Scientist: The target is DNA mimic protein DMP19 C-terminal domain-containing protein: MKKLLLFISSLFFANANAQSEFDLEKTLKIERRDMIVMEIDTYLNEKSNYGENIEKLNSSQQTFLFVENLEREMNNGGFNQFYFNSSGDFSQETVNALLVIGAKKTAEIVKKANSEFKNGIVSKDRTERQTELELIEKNAEENWNKCDSEFYEYKDDLTELLIAFVIKNKTEFKK

The starting design is a 65-residue minibinder: MRFRSPEEAAEFFRELLAEGPDPEDFDLEELREAAEGLSDGSPEASTAVQSGFARIQKLIRRKRR

A model of the two together, with the target as the first chain:
Amino acid sequence: MKKLLLFISSLFFANANAQSEFDLEKTLKIERRDMIVMEIDTYLNEKSNYGENIEKLNSSQQTFLFVENLEREMNNGGFNQFYFNSSGDFSQETVNALLVIGAKKTAEIVKKANSEFKNGIVSKDRTERQTELELIEKNAEENWNKCDSEFYEYKDDLTELLIAFVIKNKTEFKK
Amino acid sequence: MRFRSPEEAAEFFRELLAEGPDPEDFDLEELREAAEGLSDGSPEASTAVQSGFARIQKLIRRKRR
Repeated sequence: MKKLLLFISSLFFANANAQSEFDLEKTLKIERRDMIVMEIDTYLNEKSNYGENIEKLNSSQQTFLFVENLEREMNNGGFNQFYFNSSGDFSQETVNALLVIGAKKTAEIVKKANSEFKNGIVSKDRTERQTELELIEKNAEENWNKCDSEFYEYKDDLTELLIAFVIKNKTEFKK
Repeated sequence: MRFRSPEEAAEFFRELLAEGPDPEDFDLEELREAAEGLSDGSPEASTAVQSGFARIQKLIRRKRR
């Protein structure tokens, strides 16, 4: 509580200069590595209207966004939340995105979680997916709890894998 | 305490994370209460709040390992 209140007091002095355009080279120099990922994620969400216009992103940008959508949902509510929200529209593409950045262990976790859906196919139709989720979630609970726990071990360093992917594909992230 | 807008919450989380917080200094329930009501607005507001919470929770889990 005390440190939260002190931190909020400091916001009143810092907030006035938040106007910026995206600059990849400046972003990549941020000392805290996870802040690099957060800045790029913010930019890509703005560019894609928070996933509503995924086609405005090139394939490299989509790869980044799918991985970060997974990371966001997993840290807040695990696989159950990932499938319930719009992030679940891209469950199959998320496995591919993880493989593209070299996150092989995490890709395997997502494949195991996807396997609870019929034939391992996660419907892109949110209504169908949410209906199926209600039917399967009790039987899937044990597997998804294990998958959540494995994900939280972070055996793939997603922050560093994403940064390396961006550096390798700089021209795609300057657009 | 409550955030007055999604922009205030996003800036709070951004600055908190930039300072490199000690997870033991924060109460996740107090942060959820401070952000209560913001996520029922726009997708922008929901994403900003959820990204902040996701990052804090990631730090808390990493610290406890």

How does it sit?

Colleague: Its first helix lies against target L4, F7, I8 and L11, and its third runs past target Y50, R72, N76 and Y154. These structures and every effect on binding are computed, not measured.

Scientist: Take that as the parent sequence. Binder R14, D25 and K58 form salt bridges with target E39, K3 and E71, respectively. With R14M, D25A and K58T, is binding tightened or loosened?

Colleague: Loosened greatly, by the look of the prediction, with no reliable pose. Removing three charge pairs probably hurts, though their shares can't be separated.

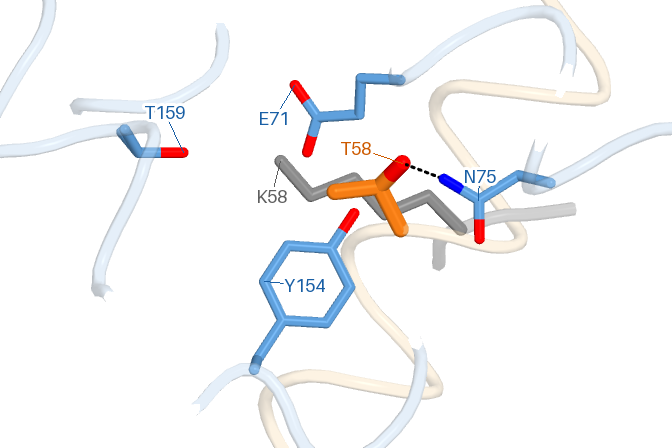
K58T near target E71, N75, Y154 and T159, with the old side chain gray, the new one orange and target residues blue. The close-ups each come from a single predicted structure, whose polar contacts are dashed; the text follows the consensus of the predictions, so the two can differ.

Scientist: Binder K58 also rests against target Y154 and hydrogen-bonds to T159. Is K58N alone likely to strengthen binding?

Colleague: No, it's predicted to weaken it, and the placement is uncertain. Asparagine is shorter and neutral, so it presumably can't replace lysine's reach toward target E71.

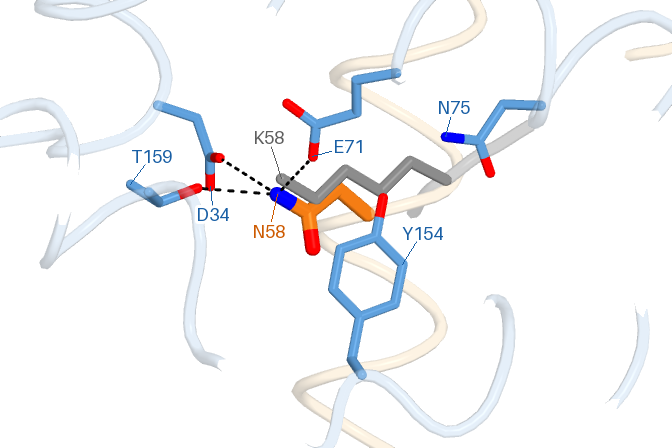
K58N with target D34, E71, N75, Y154 and T159.

Scientist: Binder E8 only grazes target L11. Is the E8G mutant better, worse or a tie?

Colleague: A predicted tie, so the parent sequence stays. Glycine brushes target N15, and binder M1 leaves target I8. The glutamate seems to contribute little here.

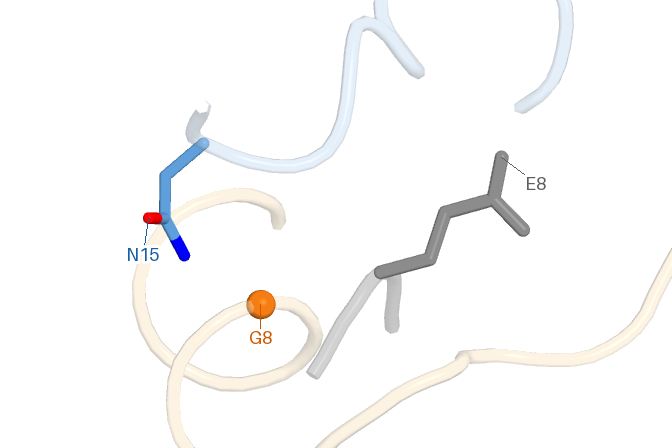
E8G near target N15, with the old binder laid onto the new pose.

Scientist: Binder R65 hydrogen-bonds to the backbone of target E153. Combine R65F with D25A and K58F, at those salt-bridging positions: better binder, worse binder or equivalent?

Colleague: A far worse binder, as modelled, without a dependable pose. Phenylalanine and alanine side chains can't supply those polar interactions, which may explain it.

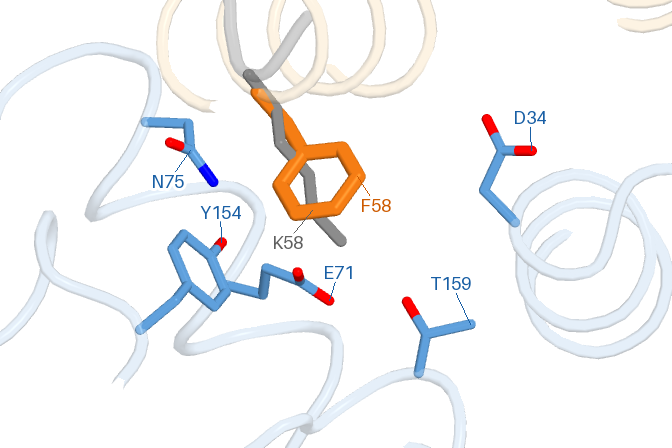
K58F among target D34, E71, N75, Y154 and T159.

Scientist: Binder E15 and L16 touch target F7, while binder A54 meets target R72 and N76. Is binding preserved with E15Q, L16N and A54E?

Colleague: No, predicted binding is sharply reduced, and no clear pose emerges. Glutamate may crowd alanine's space and asparagine may spoil a hydrophobic contact, but neither is isolated.

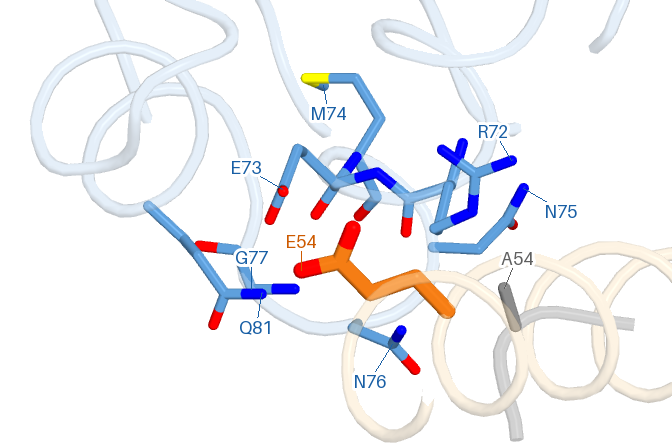
A54E laid onto the earlier design's pose, near target R72, N75 and N76.

Scientist: Binder T47 sits against target Y50. Does T47G tighten or loosen binding?

Colleague: It loosens it in the prediction, leaving the pose unsettled. Glycine offers the ring no side chain and may also destabilize the helix.

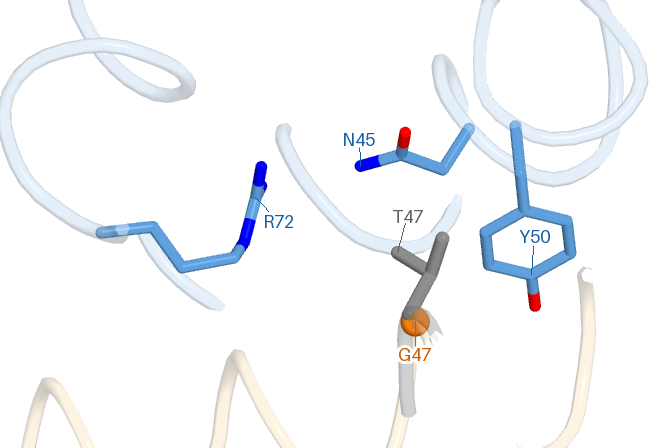
T47G with target N45, Y50 and R72.

Scientist: Binder P21 and A48 lack steady contacts, while Q50 touches target R72 and hydrogen-bonds to N76. Are P21E, A48L and Q50L likely to strengthen binding?

Colleague: Yes, the predicted gain is large, and this becomes the parent sequence. Binder E21 pairs with target K3, which loses its bridge to binder D25. Binder L48 grazes target Y50, and binder L50 lies against target R72 and N76, keeping the backbone hydrogen bond. Both charge pairing and nonpolar packing could help, so no single substitution gets the credit.

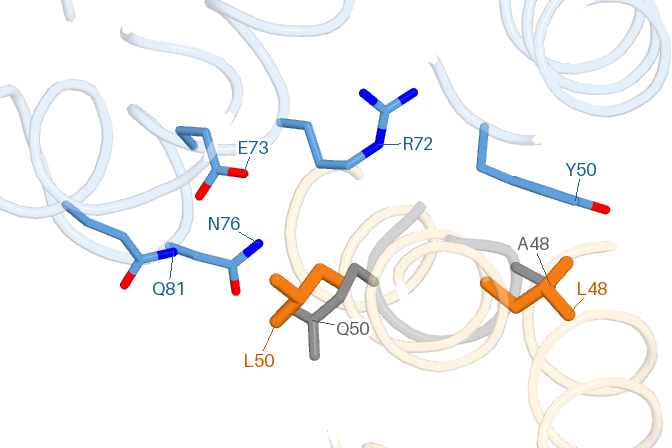
Q50L and A48L with target Y50, R72 and N76.

Scientist: Binder A54 still rests on target R72. Would you tag A54V better, worse or a tie?

Colleague: Far worse, by computation. Valine contacts target E71 and N75 instead, and binder L50 loses its backbone hydrogen bond to target N76. A branched side chain probably doesn't fit this close approach.

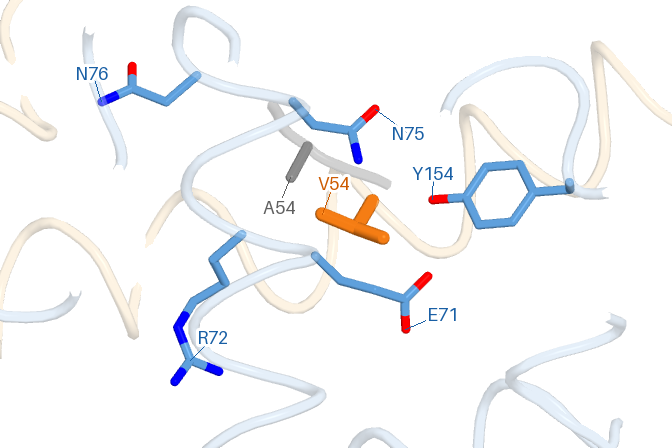
A54V among target E71, R72, N75 and N76.

Scientist: Binder F12 touches target L4 and I8, binder E21 pairs with target K3, and binder E30 has no steady partner. How do you rate F12G, E21Y and E30R together?

Colleague: A much worse binder is predicted. None of the new residues holds a contact, and the pose shifts, bringing binder R55 near target R32. That repulsion and the lost salt bridge may both matter.

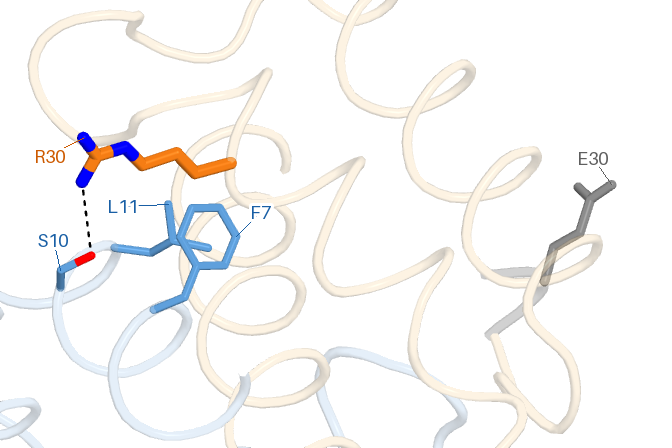
E30R with target F7, S10 and L11, the old binder laid onto the new pose.

Scientist: Binder E44 leans on target Y50. Does the E44L mutant preserve binding?

Colleague: No, computed binding falls steeply. Leucine still touches that tyrosine, while binder L17 and P43 lose target M38 and E52, respectively. The contacts don't readily explain so large a drop.

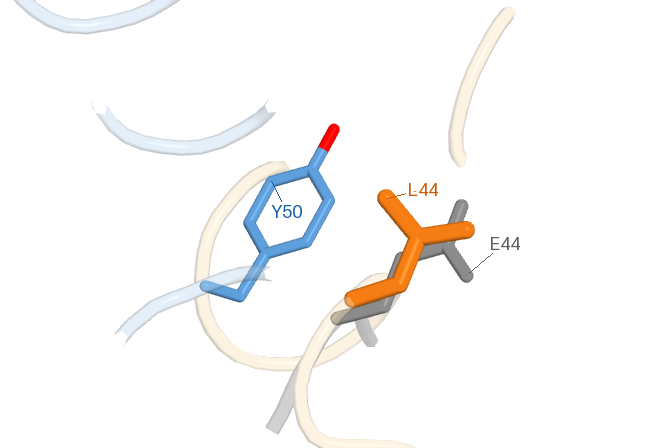
E44L beside target Y50.

Scientist: Binder R14 engages target M35, E39 and T42; binder L50, target R72 and N76; and binder R65, target E153. With R14D, L50K and R65M, is binding tightened or loosened?

Colleague: Greatly loosened, the prediction suggests, with no trustworthy pose. Aspartate could repel target E39, and lysine could repel target R72.

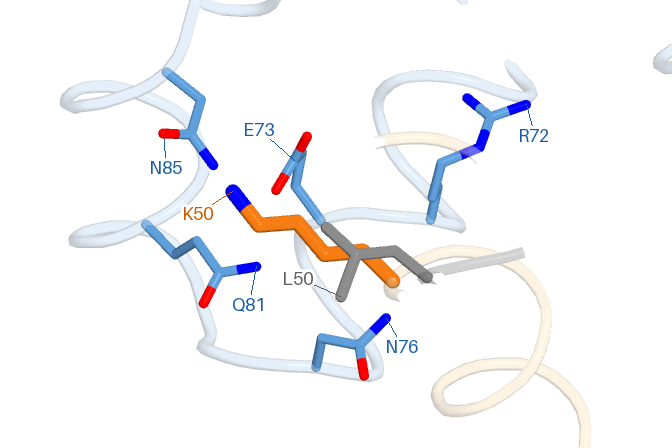
L50K laid onto the earlier design's pose, near target R72, E73 and N76.

Scientist: Binder E15 touches target L11, binder R61 hydrogen-bonds to target N75, and binder R65 to target E153. Are E15H, R61I and R65E likely to strengthen binding?

Colleague: No, they're expected to weaken it. Histidine keeps target L11, but isoleucine touches only target Y152, and glutamate merely skims target Y152 and E153. Binder Q57 also loses its hydrogen bonds. The thinner polar network is a plausible cause.

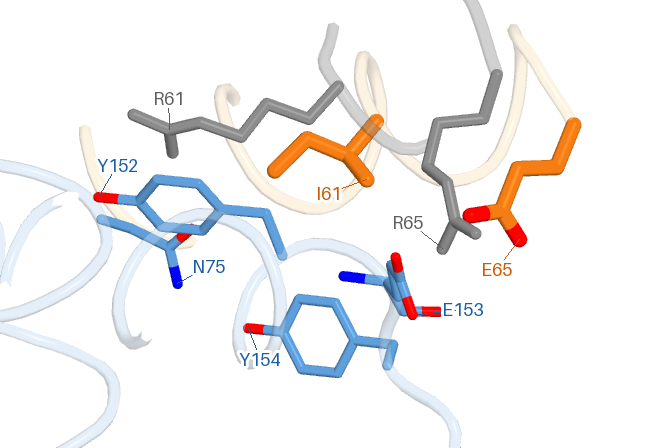
R61I and R65E with target N75, Y152, E153 and Y154.

Scientist: F12G alone removes the ring lying against target L4 and I8. Better, worse or a tie?

Colleague: Better, as predicted, and it joins the parent sequence. Glycine makes no steady contact, but binder E21 switches its salt bridge from target K3 to R32, and binder L17 regains a backbone hydrogen bond to that arginine. Losing bulk may let the helix settle differently. The earlier triple mutant's decline therefore probably involves E21Y, E30R or the combination.

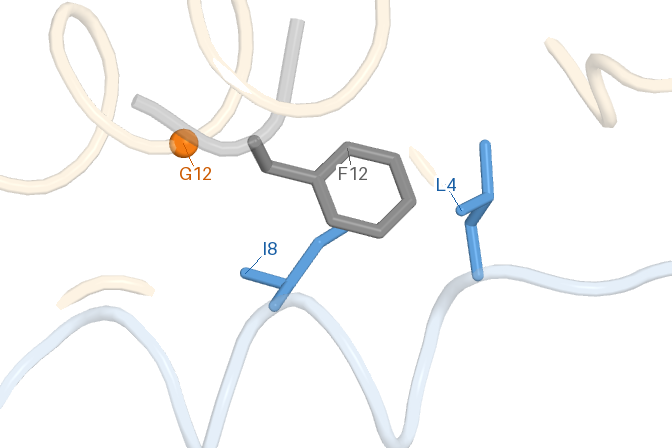
F12G with target L4 and I8.

Scientist: Binder E44 touches target Y50, binder F53 grazes target N76, and binder K58 pairs with target E71. Do E44A, F53M and K58E give a better, worse or equivalent binder?

Colleague: A far worse one in the prediction, with no reliable placement. Putting a negative charge beside target E71 is one likely contributor.

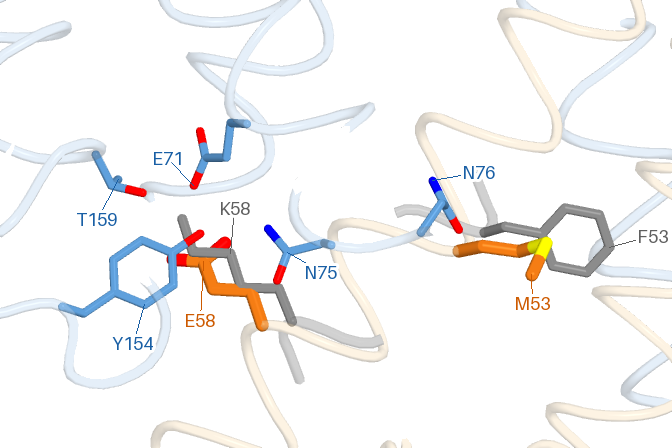
K58E and F53M with target E71, N76, Y154 and T159.

Scientist: Binder E8 now touches target F12, and binder P43 meets target E52 and S86. Is binding preserved with E8D, P43M and K58T, which again replaces the bridging lysine?

Colleague: No, it's predicted to drop sharply, and the pose is unresolved. That fits the other lysine replacements, though the accompanying substitutions may contribute.

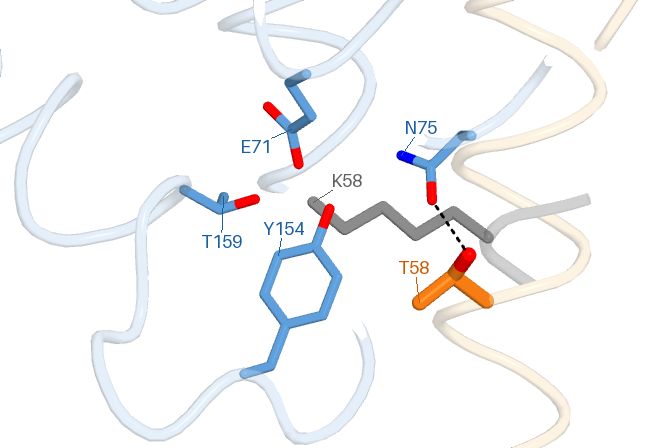
K58T with target E71, N75, Y154 and T159.

Scientist: Binder E21 pairs with target R32, binder P43 touches target E52 and S86, and binder L50 covers target R72 and N76. Do E21P, P43R and L50S tighten or loosen binding?

Colleague: They loosen it greatly, as modelled, and the pose shifts. Proline holds no contact, arginine just reaches target Y50, and serine keeps target R72 and the backbone hydrogen bond but no longer packs against target N76. Lost packing and charge pairing probably add up.

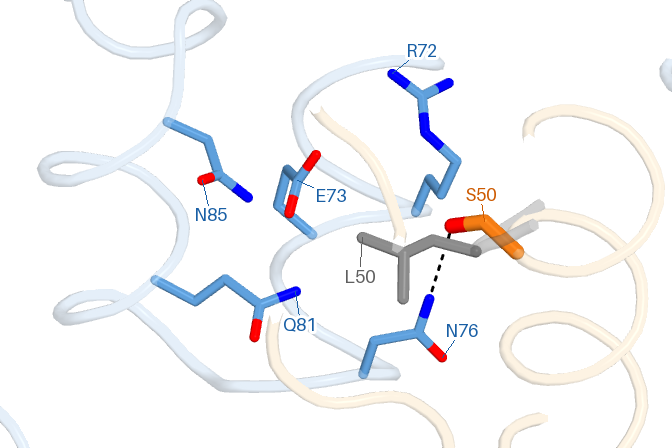
L50S with target R72, E73, N76, Q81 and N85.

Scientist: Which design comes out best overall?

Colleague: The one carrying F12G, P21E, A48L and Q50L, predicted to bind far better than the start, with a confidently modelled interface: MRFRSPEEAAEGFRELLAEGEDPEDFDLEELREAAEGLSDGSPEASTLVLSGFARIQKLIRRKRR

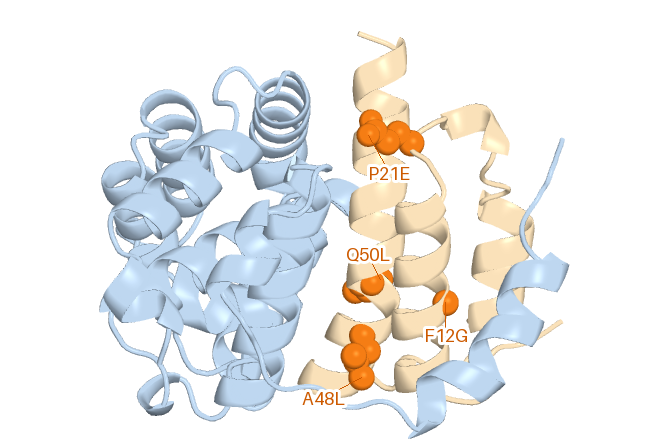
The final complex, with the target pale blue, the binder pale orange and side chains that differ from the start as orange spheres.

Scientist: So what does this target want from a binder?

Colleague: Along the binder's third helix, the predictions favor lysine at 58 facing target E71, a small alanine at 54 against target R72, and glutamate at 44 and threonine at 47 beside target Y50. In the first helix, they prefer glycine to phenylalanine at 12. Single substitutions support each of these.

Combined substitutions give less direct support for binder leucines at 48 and 50, glutamate at 21 near a target positive charge, and arginines at 14, 61 and 65 for target E39, N75 and E153, respectively. The predictions argue against neutralizing or reversing the charge at binder position 58, enlarging 54, putting leucine at 44 or stripping the side chain from 47.